# Mutating a nanobody against the sulfurtransferase GlpE

The target, thiosulfate sulfurtransferase GlpE from the Bacteroidota/Chlorobiota group: MKKSPVHCRNFITVFKRKRIYTSFMILNSLYLIFIFSGCDYFFPPLSGENLPVEEASNFILKNRDNKDVVLLDIRTKREFDSVKIEGSVNLDFTMPDFPEMVSKLDKEKRYIIIDQNGIKGAMAAELLKEERFTKVHFISGGIESWIKNNLPVQK

The starting nanobody: QVQLVEYGGGSVQAGGYLRLSCVASGSTISDYLLGWYRQAPGKERELVASIILGGYLIYADSVKGRFTISRDNAKNTVYLQMNSLKPEDTAVYYCAAADVYDSSLDYWGQGTQVTVSS

Residues are numbered sequentially along each chain, not by an antibody scheme. The site on the target includes a helix bearing hydrophobic I119, M123 and L127, basic K120, and acidic E126, E130 and E131. Target F93, T94, Q116 and N117 lie in loops, and E79 in another helix.

All structures here are computed, and every change in binding is a prediction rather than a measurement.

## S103Y

Does the CDR3 mutant S103Y gain or lose affinity compared with the starting design?

It is predicted to lose a great deal. Binder S103 hydrogen-bonds to target E79 and rests against Q116. The mutant yields no reliable model of the complex, so crowding by the ring is only a guess.

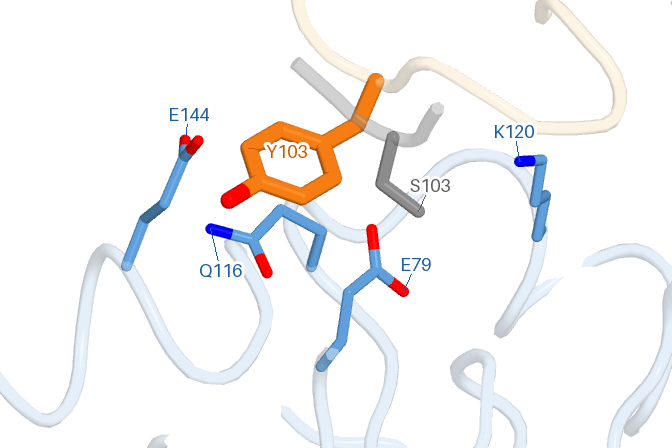
S103Y near target E79, Q116, K120 and E144, with the old side chain gray, the new one orange and target residues blue. These views use one predicted model apiece and draw its polar contacts as dashes; a bond that most other predictions lack is treated as absent in the text.

## A96S

Suppose A96S were present in CDR3. Would the nanobody become a poorer binder?

Yes, a poorer one, by prediction. Alanine only grazes target I119, and serine makes no lasting contact, though binder K64 now leans on target E130. The contacts do not explain the loss.

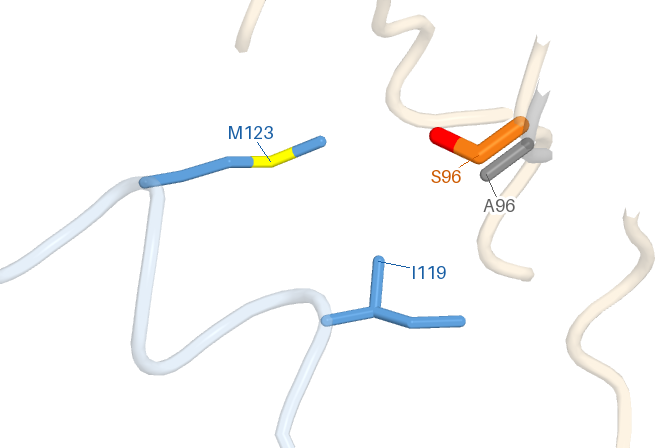
A96S beside target I119 and M123.

## I58L

Does I58L, in CDR2, give the target a stronger partner than the starting design?

Yes, a stronger one is predicted, and it becomes the best design so far. Leucine keeps isoleucine's contacts with target E126 and L127 and also reaches E130, while binder Y56 loses its hydrogen bond to that glutamate. Branching farther from the backbone may fit this helix face better.

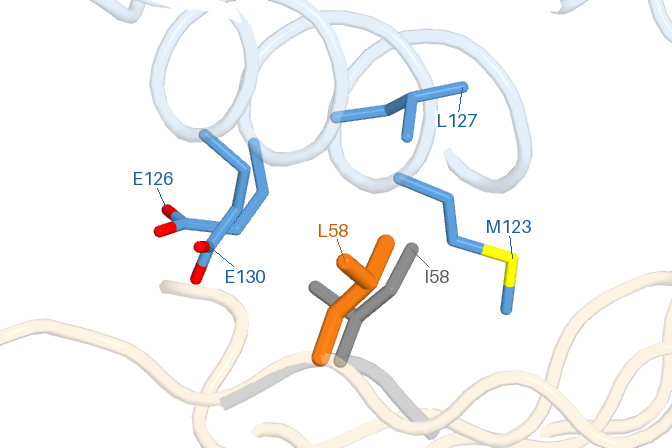
I58L with target M123, E126, L127 and E130.

## S103R

Does adding S103R to the I58L design raise or lower its affinity?

Predicted affinity falls sharply. Serine hydrogen-bonds to target E79 through both backbone and side chain. Arginine instead forms a salt bridge there and a hydrogen bond to target Q116, while binder V100 loses its packing against target T94. The long side chain may displace CDR3 despite its complementary charge.

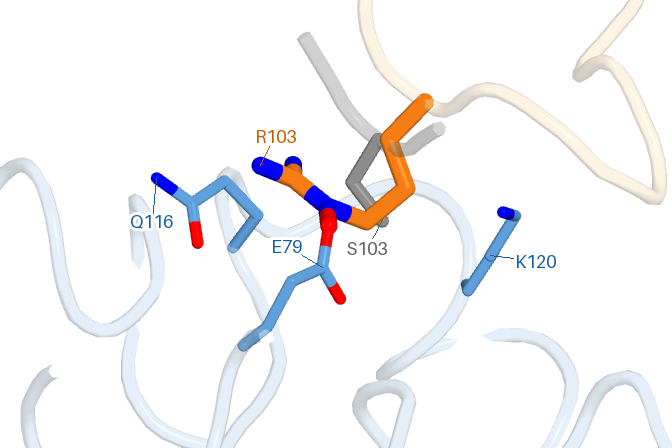
S103R with target E79, Q116 and K120.

## V100D

If CDR3 carried V100D, would binding suffer?

No, it is expected to be about as good as before, and valine stays. Aspartate lies against target T94 as valine does and adds a backbone hydrogen bond to it, with no evident net benefit.

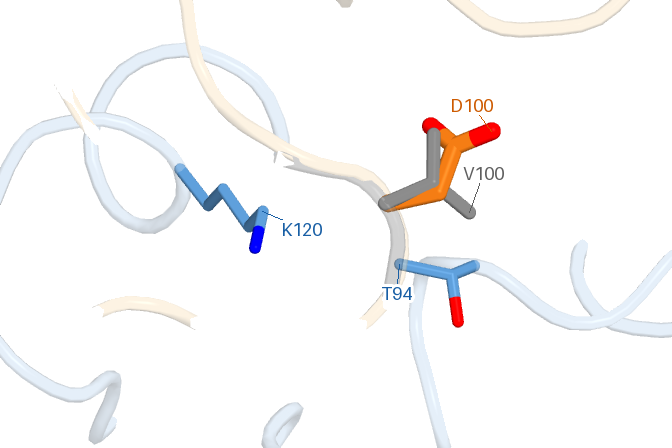
V100D near target T94 and K120.

## A98F

Can you tell whether A98F, in CDR3, makes a stronger partner than the best design so far?

It makes a weaker one in the model. Alanine touches target K120, and phenylalanine also reaches I119 and M123. However, binder L33 loses contact with target K120 and M123, and binder I52 with M123. The ring seems to take space that its neighbours use better.

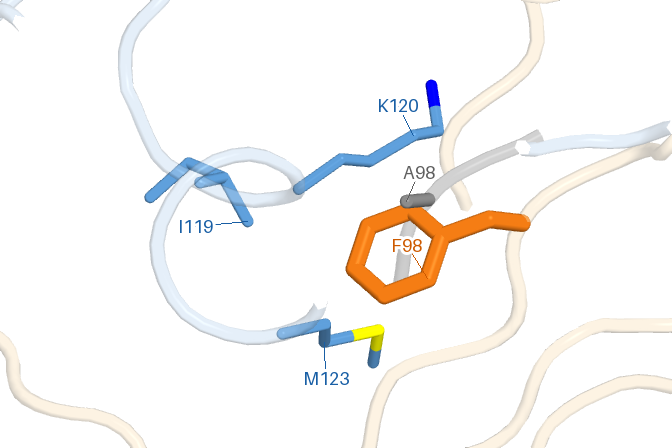
A98F with target I119, K120 and M123.

## S103D

Is affinity gained or lost with S103D?

The prediction is a loss. Aspartate forms a salt bridge with target K120, but gives up serine's hydrogen bonds to target E79 and sets a negative charge beside it. Repulsion plausibly outweighs the new pairing.

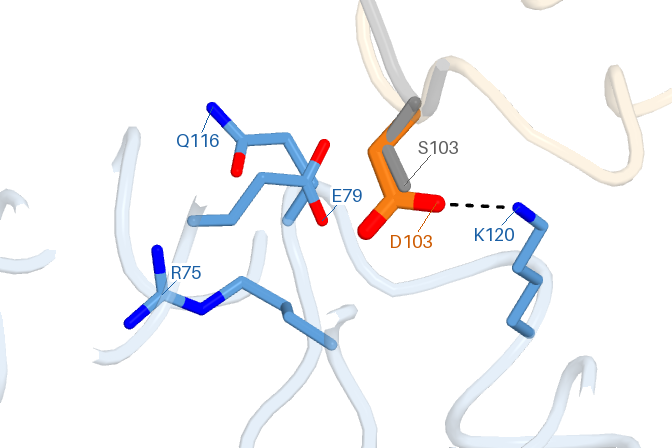
S103D among target R75, E79, Q116 and K120.

## L53I

Suppose CDR2 carried L53I. Would this be a poorer binder?

No, it is predicted to be a better one, making I58L+L53I the best design so far. Both side chains sit against target T94, so the contacts leave the gain unexplained.

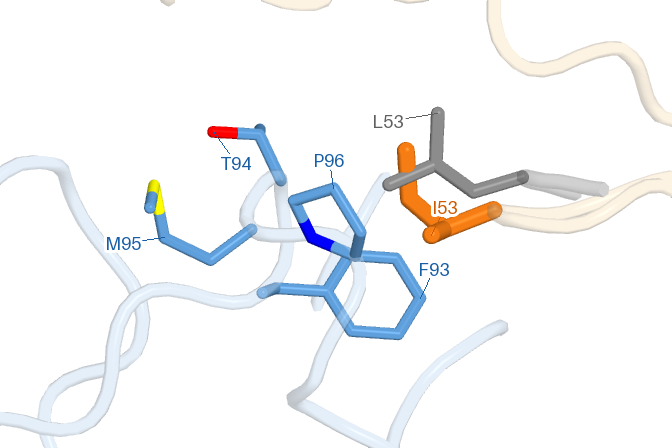
L53I beside target F93, T94, M95 and P96.

## Y56R

Does Y56R, also in CDR2, give the target a stronger partner?

Yes, modelled binding is stronger, and the mutation is carried forward. Tyrosine has no stable contact at this stage, whereas arginine lies along target L127 and forms salt bridges with E130 and E131. Its hydrocarbon stem and positive tip appear well matched to a leucine flanked by acids. Elsewhere, binder Y37 gains packing with target I119, and binder D106 loses packing with target N117.

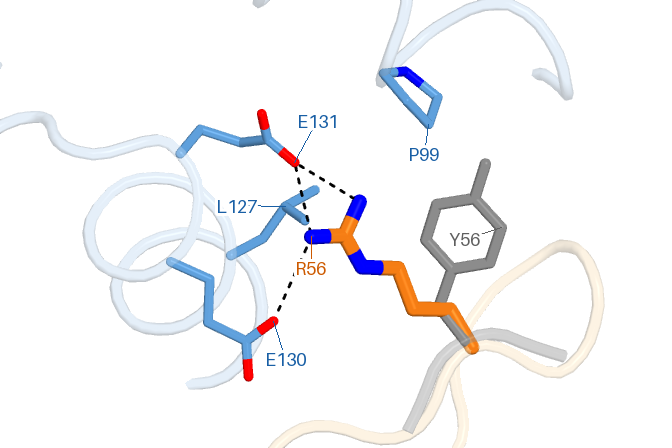
Y56R with target P99, L127, E130 and E131.

## L58H

Does L58H gain or lose affinity relative to I58L+L53I+Y56R?

It loses heavily in the prediction. Histidine keeps leucine's contacts with target L127 and E130 and hydrogen-bonds to the latter, but lets go of E126. Binder R56 also loses its contact with target L127 and its salt bridge to E131, suggesting that the polar ring unsettles the neighbouring arginine.

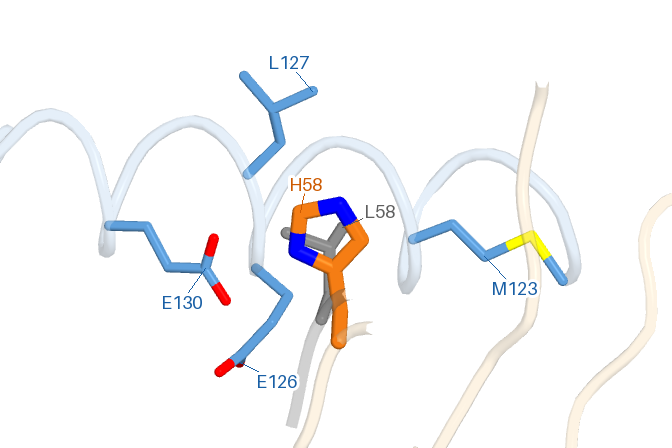
L58H with target M123, E126, L127 and E130.

## V100L

With V100L in CDR3, would the nanobody bind less well?

No, computed binding is about the same, and valine is retained. Both residues touch target T94 and make a backbone hydrogen bond to it. Since aspartate is also tolerated, the side chain's identity seems to matter little here.

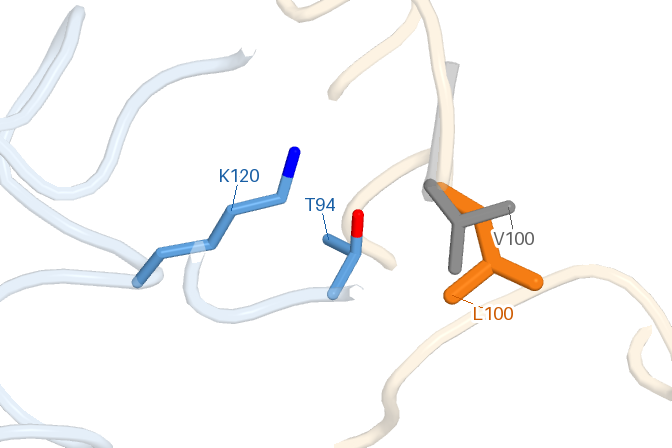
V100L near target T94 and K120.

## S103D again

Now that CDR2 has changed further, does S103D make a stronger partner?

No, a weaker one is again predicted. Serine here hydrogen-bonds to both target E79 and K120. Aspartate keeps the backbone bond to E79 and pairs with K120, but its carboxylate cannot donate a hydrogen bond to E79 and probably repels it.

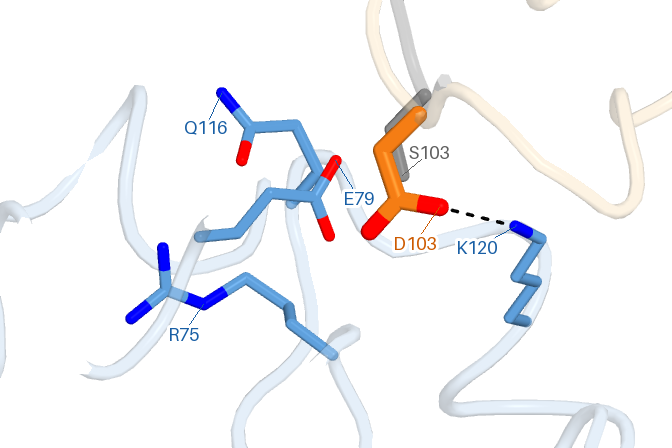
S103D with target R75, E79, Q116 and K120.

## I52F

Does affinity rise or fall with the CDR2 mutation I52F?

It is expected to fall. Isoleucine spans target F93, M123 and L127, while phenylalanine touches only M123. Binder I53 and V100 also each lose an interaction with target T94. The flat ring is hydrophobic but apparently the wrong shape for this patch.

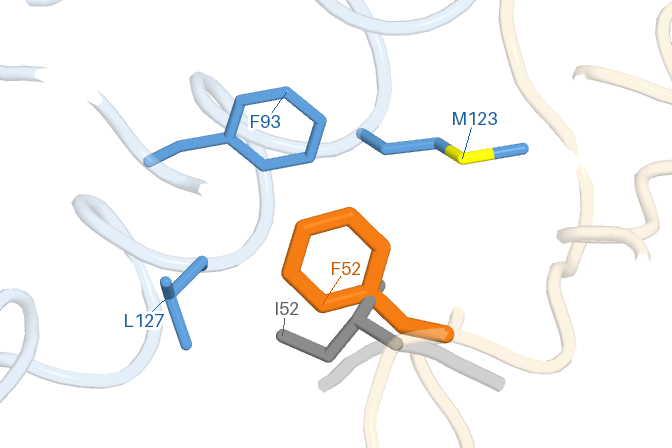
I52F with target F93, M123 and L127.

## L57I

Suppose L57I were present in CDR2. Would binding be poorer?

No, it is predicted to be much as before, and leucine stays. Either side chain merely brushes target E130, which probably leaves little to gain or lose.

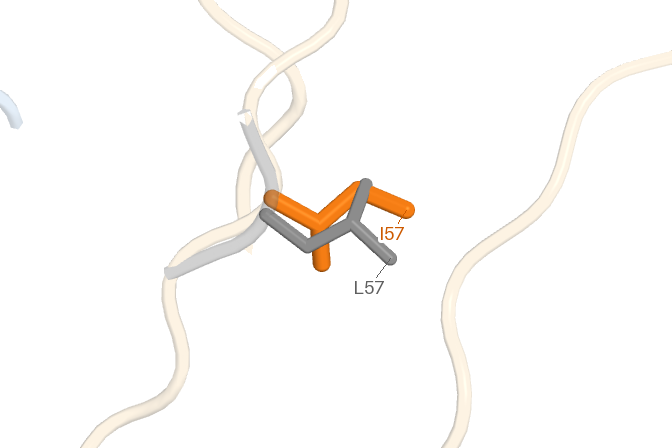
L57I, with no target residue close enough to be drawn.

## L33W

Could L33W, in CDR1, give the target a stronger partner?

No, the modelled partner is far weaker. Leucine nestles against target F93, K120 and M123, and tryptophan adds T94. Meanwhile binder I53 loses its packing with T94, binder V100 its backbone bond to T94, and binder S103 its hydrogen bond to K120. The bulky ring may disturb both other CDRs.

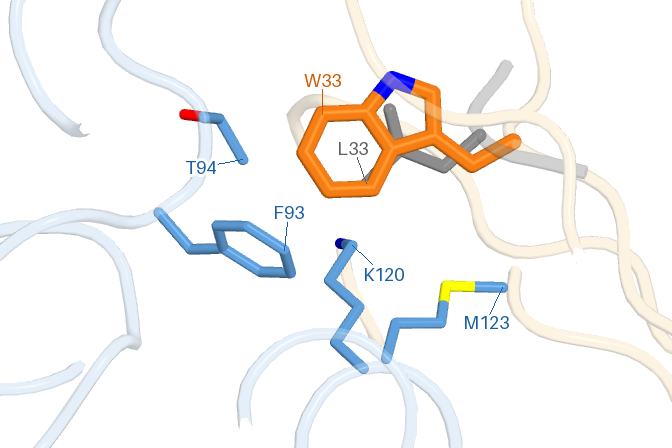
L33W with target F93, T94, K120 and M123.

## L33T

Does the L33T mutant gain or lose affinity against the best design so far?

Its predicted loss is large. Threonine retains target M123 but no longer reaches F93 or K120, and binder S103 loses its hydrogen bond to K120. Together with the tryptophan mutant, this suggests a need for a medium-sized hydrophobic side chain.

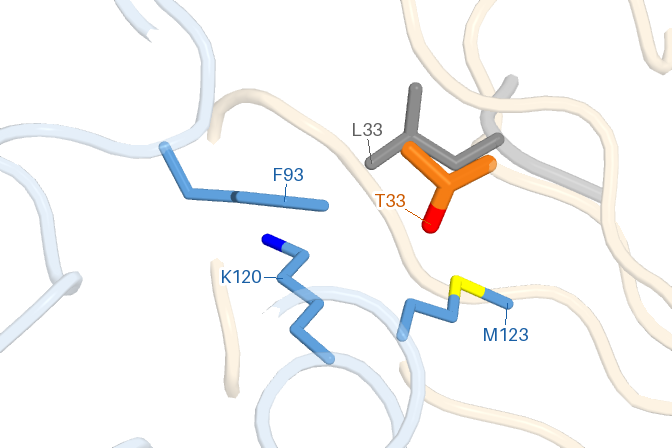
L33T with target F93, K120 and M123.

## A98F again

If A98F were added to I58L+L53I+Y56R, would it become a poorer binder?

Yes, a poorer one by prediction. The ring again extends alanine's contact with target K120 to I119 and M123, at the expense of binder L33 and I52. New salt bridges, from binder D61 to target K129 and binder K64 to target E126, apparently do not compensate.

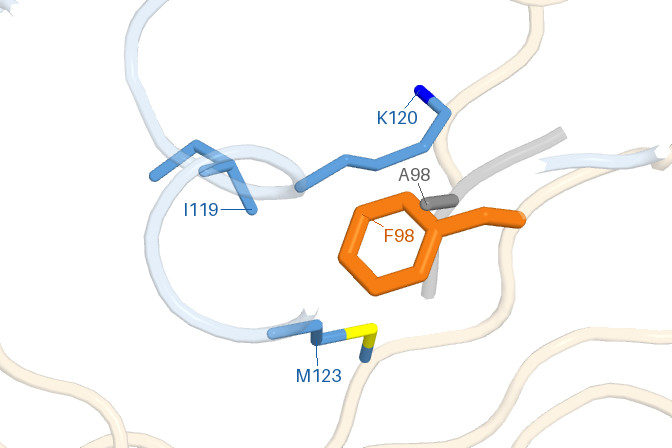
A98F beside target I119, K120 and M123.

## The final design

The best design overall is I58L+L53I+Y56R, predicted to bind far better than the starting nanobody through a confidently modelled interface.

Its sequence: QVQLVEYGGGSVQAGGYLRLSCVASGSTISDYLLGWYRQAPGKERELVASIIIGGRLLYADSVKGRFTISRDNAKNTVYLQMNSLKPEDTAVYYCAAADVYDSSLDYWGQGTQVTVSS

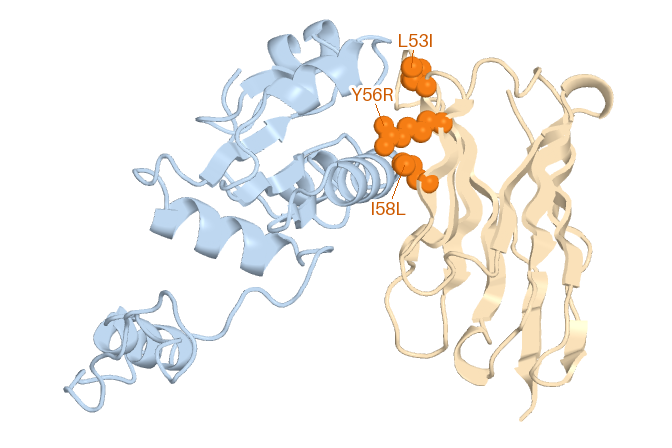
The final complex, with the target pale blue, the binder pale orange and the side chains of I58L+L53I+Y56R as orange spheres.

## What GlpE wants from a binder

At the centre, the predictions favor medium-sized aliphatic side chains, binder L33 and I52, over target F93 and M123, with a small A98 leaving them room. In CDR2, where all the gains arise, they favor isoleucine at 53 against target T94, leucine at 58 across target E126, L127 and E130, and arginine at 56 for target E130 and E131.

In CDR3 they favor small, neutral serine at 103, hydrogen-bonded to target E79 and K120. Binder Y37, D106 and W108 cover target I119, though no mutant tests them. Binder positions 57 and 100 tolerate the substitutions tried.

The predictions argue against rings at binder positions 33, 52, 58, 98 and 103, either charge at 103, threonine at 33 and serine at 96. An added contact is no guarantee of improvement, especially when neighbouring residues lose theirs.